The target is an acyl carrier protein from Bacteroidales.

Target sequence: IFTMEINEFIEKFAEVVEVEDASALNADTKFRDLDEWSSLAGLSVITMFDEDFNVELTVAEFRQAVTVGDLYNMLEK

Starting nanobody (both chains are numbered sequentially, without an antibody numbering scheme): EVQLVESGGGQVETGGSLRLSCQASGSYSSISFIAWFRQRPGKEREFVATILMRSGSITYGSSVKGRFTISRDNAKSTVYLQMNSLKPEDTAVYYCYALYSGGRSWGQGTQVTVSS

Computed backbone of the complex, before any changes:
């Protein structure tokens, strides 16, 4: 069940990806452009959806997301 | 804590096969996913394959899809990478990685060398 505010999601996302300065992120951030982004970050995000939010995010669905806001909206899929 | 030990690397001719093992010790049941990465000479580590432990979902990198197979044996706390139809460009150090409750671990790596 989805109950998280977007700012809380951004903080969780930043922790999972290990972003140095979370305050620079917002819903419009293109997450693949982050210096910290890697295949490992992507796997960690998919795992976060499964374990923390009980949402199984497929690779195909993940590929459709461009921004952090896109990911946030996928919590309600 | 989870510690990972890779094995099964070595030298093989083009077209050959190898099977890598990643044996986990410690809190195996707490592992969220195990993944294989590789580092080719002069390049950054790149994703090869992963298995999500909760769902069993498997994903492959595009360069290895159809040739490599990831599998697991939970009784032995081991994840395998079966590598078939090997090419010289598969030459790399192969690492396993685990994300688990309380941390992350890389193995030490195992060298795979594919000769032409």
């Amino acid at each position: 069940i989805f109950t998280m505010e977007i700012n809380e999601f951004i903080e969780k996302f930043a922790e999972v990806v290990e972003v140095e300065d979370a305050s620079a992120l917002n819903a419009d951030t293109k997450f693949r452009d982050l210096d910290e982004w890697s295949s490992l970050a992507g796997l960690s995000v998919i795992t976060m959806f499964d374990e923390d939010f009980n949402v199984e995010l497929t690779v195909a669905e993940f590929r459709q997301a461009v921004t952090v806001g896109d990911l946030y909206n996928m919590l309600e899929k | 804590e989870v510690q990972l030990v890779e094995s099964g690397g070595g030298q093989v001719e083009t077209g050959g096969s190898l099977r890598l093992s990643c044996q986990a010790s410690g809190s195996y049941s707490s592992i969220s996913f195990i993944a294989w990465f590789r580092q080719r000479p002069g390049k950054e580590r790149e994703f090869v394959a992963t298995i999500l432990m909760r769902s069993g979902s498997i994903t492959y990198g595009s360069s290895v899809k159809g040739r490599f197979t990831i599998s697991r044996d939970n009784a032995k706390s081991t994840v395998y990478l079966q590598m078939n139809s090997l090419k010289p460009e598969d030459t790399a150090v192969y690492y396993c990685y685990a994300l688990y409750s309380g941390g992350r671990s890389w193995g030490q790596g195992t060298q795979v060398t594919v000769s032409s």

All structures, and the effect of every sequence change, are inferred from computational predictions and have not been measured.

The first candidate, F33W/Y97M, is predicted to be damaging. In the starting nanobody, which serves as the parent, Phe33 (CDR1) rests against target Leu43 and Tyr97 (CDR3) against target Leu40. The candidate cannot be placed reliably on the target. Crowding by the larger tryptophan or loss of the tyrosine ring could be responsible, and neither replacement is retained.

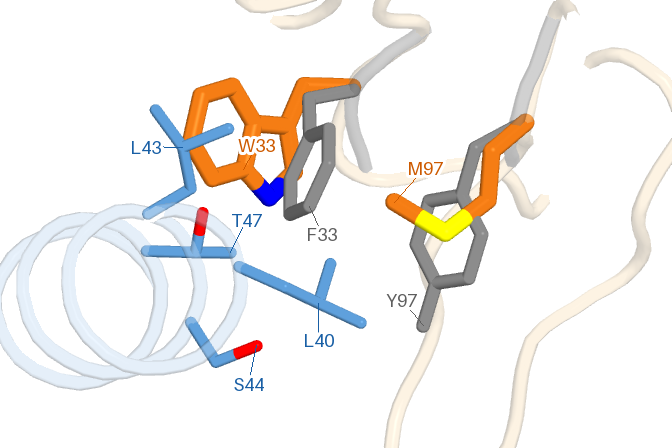
F33W/Y97M laid onto the parent's pose near target Leu40 and Leu43, with old side chains in gray, new ones in orange and target residues in blue. Each close-up shows one of several predicted models, with close polar atoms joined by dashes; the description keeps to bonds found in a majority of the models.

F33A is predicted to be advantageous and becomes the parent. Where the phenylalanine met target Leu43, the alanine touches target Thr47. Binder Phe47 also loses Leu43, but binder Ser32 now packs against target Glu51, and binder Leu52 and Arg54 against target Asp50. Removing the ring may let CDR1 and CDR2 settle closer to this helix.

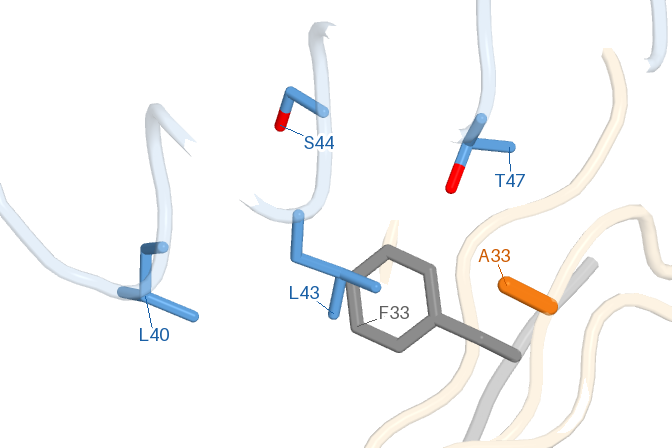
F33A beside target Leu40, Leu43, Ser44 and Thr47.

For T50I/L52F/R54S, all in CDR2, the prediction is strongly damaging. In the parent, binder Thr50 contacts target Leu43, and binder Leu52 lies against target Thr47 and Asp50. Binder Arg54 forms a salt bridge with Asp50 and hydrogen bonds to its backbone and to target Asn54. Serine lacks the charge and reach for this role, a plausible reason why no dependable pose emerges, although the other replacements may contribute.

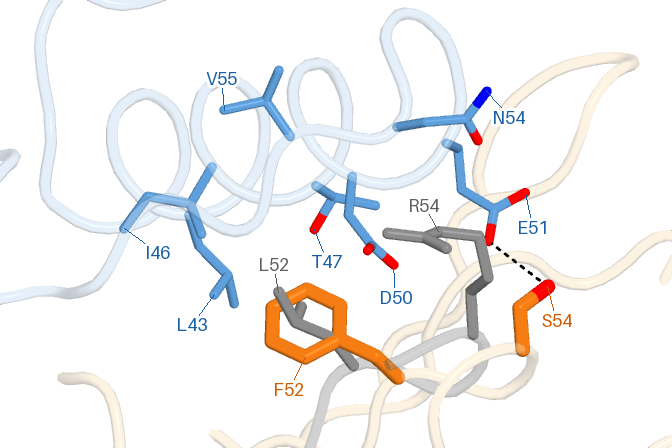
R54S and L52F near target Thr47, Asp50 and Asn54.

S32K is predicted to be tolerated, with no clear change. The serine's hydrogen bond to target Glu51 disappears, while the lysine lies along target Thr47 and Glu51 and forms a salt bridge with target Asp52. Binder Leu99 meanwhile loses target Leu43. Gains and losses appear to cancel, and the parent is unchanged.

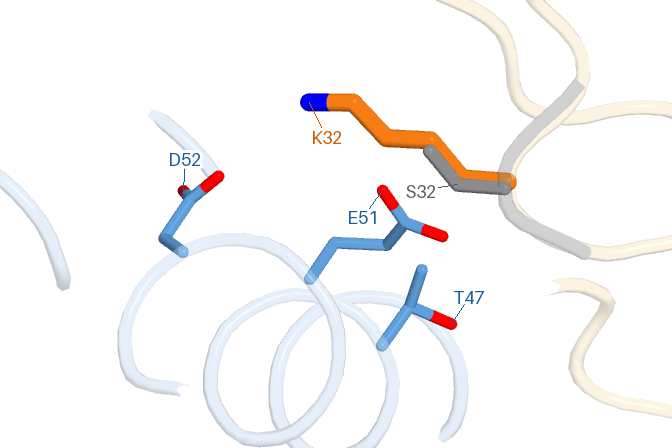
S32K with target Thr47, Glu51 and Asp52.

The combination S32K/L99Y/S101R is predicted to be advantageous. Lys32 again lies along target Thr47 and Glu51, here without the bridge to Asp52. In CDR3, Tyr99 covers target Ser44 and Thr47, whereas the leucine touched Leu43 and Thr47. Arg101 replaces a serine that had no stable contact and forms a salt bridge with Glu51, and binder Arg104 gains a hydrogen bond to Ser44. Because S32K alone is neutral, the benefit probably involves the CDR3 replacements, whose added charge and polar ring suit this acidic, hydroxyl-bearing surface. All three are carried forward.

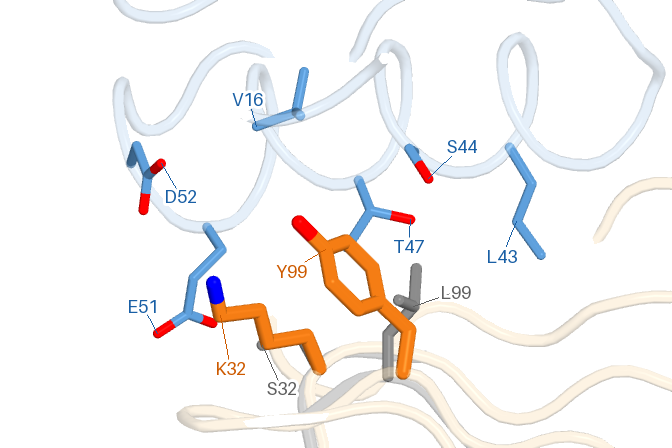
L99Y and S32K near target Ser44, Thr47 and Glu51.

A33F/I34V/Y99L is predicted to be severely damaging. The restored Phe33 packs against target Leu40, Leu43 and Thr47, more extensively than the alanine, which only grazes the latter two. However, Leu99 merely brushes target Ser44, and binder Leu52, Arg54 and Tyr97 lose their packing against target Thr47, Asn54 and Leu43, respectively. Binder residue 34 makes no stable contact in either form. As with F33A, the pattern suggests that a ring at position 33 holds neighbouring residues away from the target.

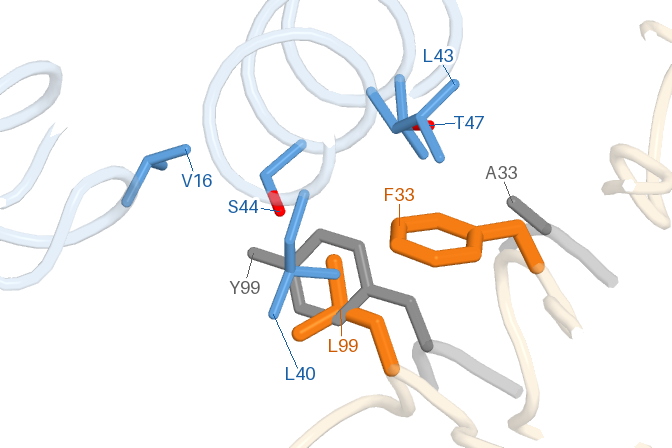
A33F and Y99L beside target Leu40, Leu43, Ser44 and Thr47.

With L52M/Y99R, the predicted effect is highly damaging. The candidate exchanges the leucine on target Thr47 and Asp50 and the tyrosine on target Ser44 and Thr47 for more flexible side chains, and its binding mode is unresolved. Both original residues may help seat the nanobody around Thr47, but their contributions cannot be separated.

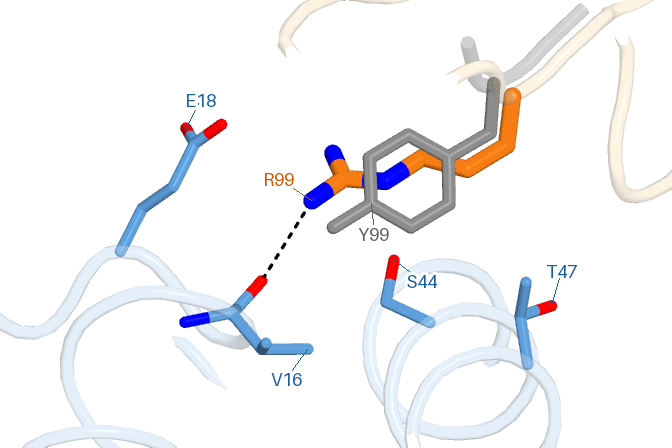
Y99R near target Val16, Glu18, Ser44 and Thr47.

T50G/Y97R/R101H is predicted to be very damaging, and no reliable complex is obtained. Glycine removes the side chain that touches target Leu43, and arginine puts a charge where Tyr97 packed against target Leu40 and Leu43. Histidine, shorter and mostly neutral, is unlikely to reproduce the salt bridge from Arg101 to target Glu51. Any of these could explain the result.

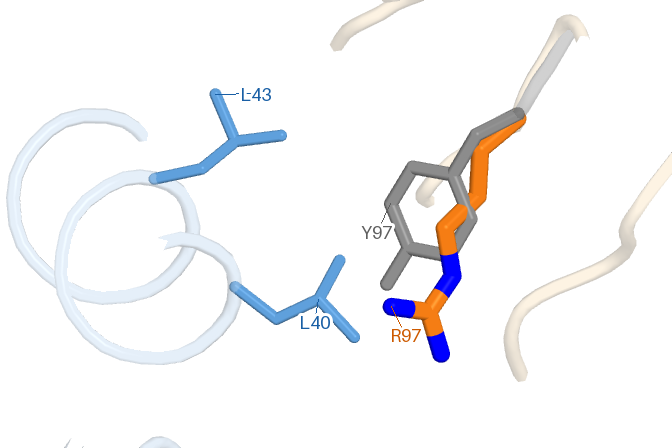
Y97R laid onto the parent's pose, next to target Leu40 and Leu43.

R104K, in CDR3, is predicted to be strongly damaging. Lysine preserves the salt bridge with target Glu18 but loses the arginine's hydrogen bonds to target Ser44 and the backbone of target Val16. In this parent, charge alone appears insufficient, presumably because the branched guanidinium group can engage several acceptors at once.

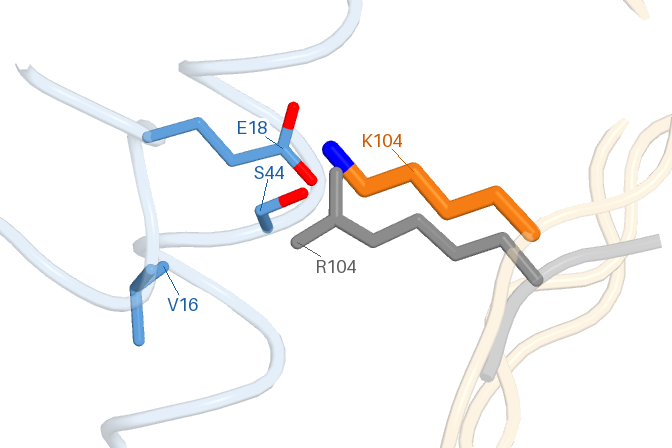
R104K with target Val16, Glu18 and Ser44.

The candidate K32L/T50Y/L52K is predicted to be severely damaging and has no well-defined pose. It removes a positive charge beside target Glu51, introduces a bulky ring where binder Thr50 meets target Leu43, and replaces the leucine on target Thr47 and Asp50 with lysine. A lysine near Asp50 might seem complementary, but any such benefit does not rescue this combination.

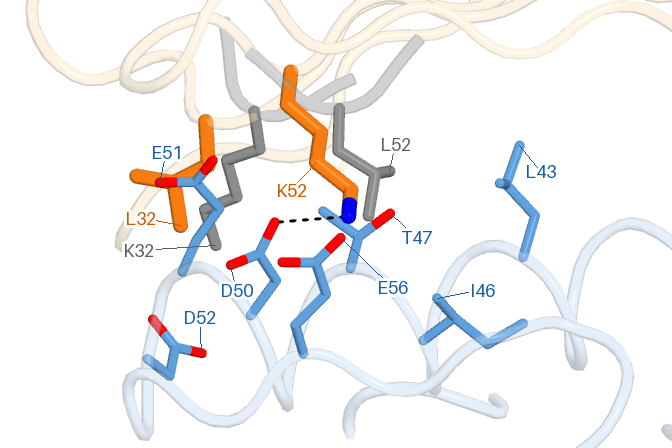
L52K and K32L near target Thr47, Asp50 and Glu51.

K32N/R54K/R104K gives a highly damaging prediction, with the nanobody's position left uncertain. Asparagine shortens the side chain that lay along target Thr47 and Glu51. The lysines retain charge but offer less hydrogen bonding than Arg54 at target Asp50 and Arg104 at target Val16 and Ser44. Since R104K is damaging by itself, little can be concluded about the other two.

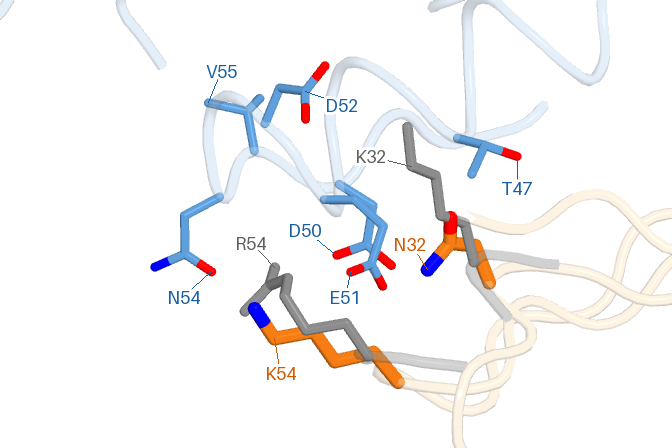
R54K and K32N near target Asp50, Glu51 and Asn54.

S57T/R104H is predicted to be very damaging and yields no trustworthy pose. Binder Ser57 (CDR2) touches and hydrogen bonds to target Glu56, and threonine keeps the hydroxyl while adding a methyl group. Histidine at position 104 is the more drastic change, probably giving up the salt bridge to target Glu18 along with the arginine's hydrogen bonds.

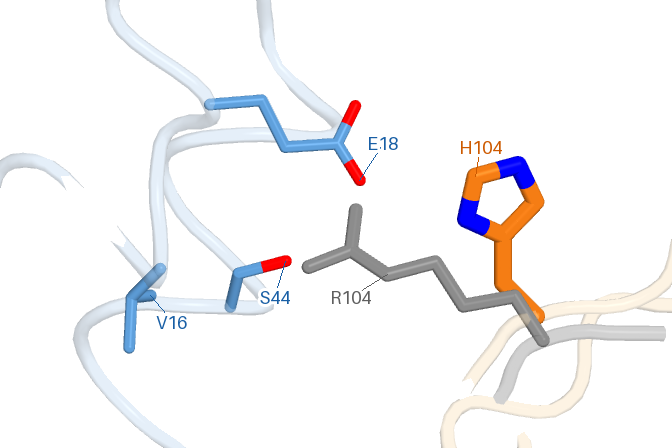
R104H beside target Val16, Glu18 and Ser44.

A33G is predicted to be strongly damaging. Ala33 makes only marginal contact with target Leu43 and Thr47, yet without its methyl group the complex is no longer confidently modelled. The contacts do not explain so large an effect, and glycine may instead make CDR1 too flexible.

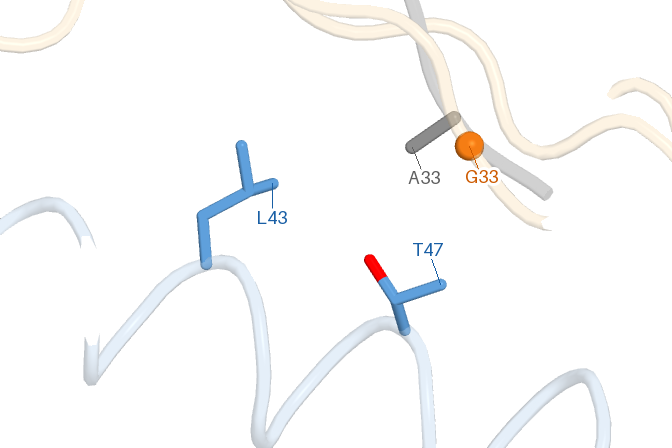
A33G next to target Leu43 and Thr47.

The pair K32S/L52F is predicted to be severely damaging. Ser32 keeps contact with target Glu51 but not Thr47, and Phe52 lies on target Leu43 and Ile46 instead of Thr47 and Asp50. Binder Tyr97 gains a hydrogen bond to target Ser44, and binder Tyr99 reaches target Met48 and Glu51. However, binder Arg54 no longer packs against target Asp50 and Asn54, and binder Ser55 loses a hydrogen bond to Asp50. The new contacts apparently do not compensate for a weaker CDR2 hold around Asp50.

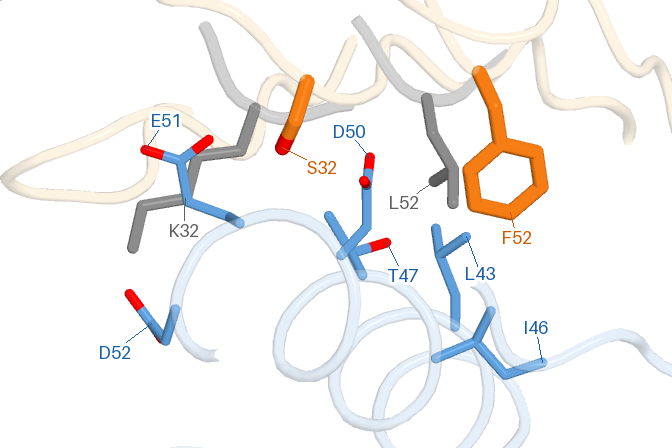
L52F and K32S near target Leu43, Ile46, Asp50 and Glu51.

T59W/R104K is predicted to be strongly advantageous and becomes the parent. In CDR2, Thr59 touched only target Val59, whereas the tryptophan spreads across target Ile46, Leu57, Thr58, Val59 and Phe62. Binder Leu52 also gains Ile46. Lys104 again keeps only the salt bridge to target Glu18. Because R104K alone is damaging, the gain is attributable to Trp59, most likely through burial of a largely hydrophobic patch that threonine was too small to cover.

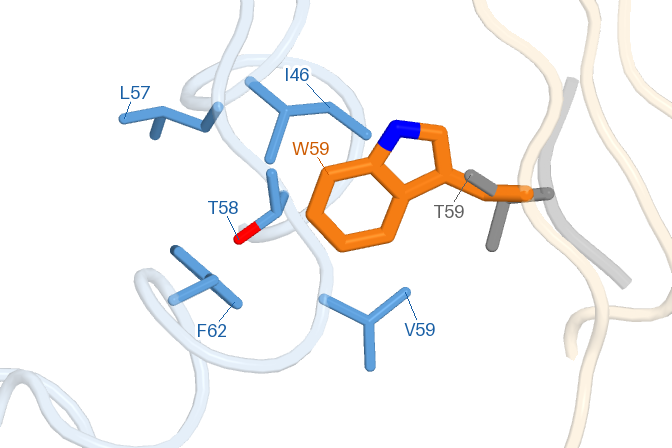
T59W against target Ile46, Leu57, Thr58, Val59 and Phe62.

T50D/L52F is predicted to be damaging. The new aspartate still touches target Leu43, placing a negative charge against a nonpolar side chain on an acidic protein. Phe52 keeps target Ile46 and Thr47 but trades target Asp50 for Leu43. Binder Phe37 loses Leu43, while binder Ser55 gains contact with target Glu56. Either replacement could account for the decline, and the parent is kept.

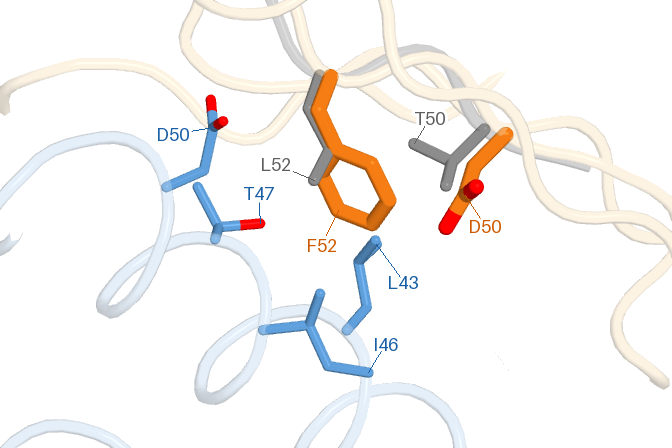
L52F and T50D near target Leu43, Ile46, Thr47 and Asp50.

The best design carries S32K/F33A/T59W/L99Y/S101R/R104K. It is predicted to be a large improvement on the starting nanobody, with a confidently modelled interface.

Final sequence: EVQLVESGGGQVETGGSLRLSCQASGSYSSIKAIAWFRQRPGKEREFVATILMRSGSIWYGSSVKGRFTISRDNAKSTVYLQMNSLKPEDTAVYYCYAYYRGGKSWGQGTQVTVSS

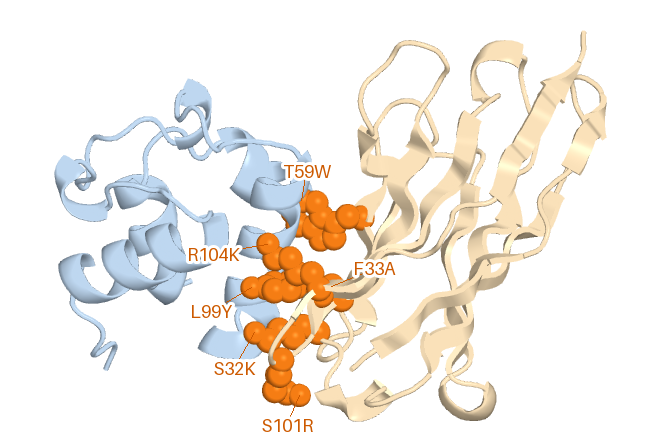
The final complex, with the target in pale blue, the nanobody in pale orange and side chains that differ from the start as orange spheres.

Overall, the predictions favor a binder that covers this target's exposed hydrophobic residues and meets the surrounding acids with basic or hydroxyl-bearing side chains. Binder Phe37, Thr50, Tyr97 and Trp106 cover target Leu40 and Leu43, and a large aromatic at binder position 59 suits the patch around target Ile46, Leu57, Val59 and Phe62. Binder Lys32, Leu52 and Tyr99 surround target Thr47. Among the polar contacts, binder Arg54 and Ser55 hold target Asp50, binder Ser57 meets target Glu56, and binder Arg101 pairs with target Glu51. Binder position 104 supplies a positive charge to target Glu18. Arginine is preferred there in the only direct comparison, although it remains untested alongside Trp59.

At binder position 33, the predictions favor alanine over both phenylalanine and glycine. They also argue against phenylalanine at position 52, replacement of Thr50 or Arg54, and charged side chains facing the target's Leu40 and Leu43, though these cautions rest on candidates with several replacements.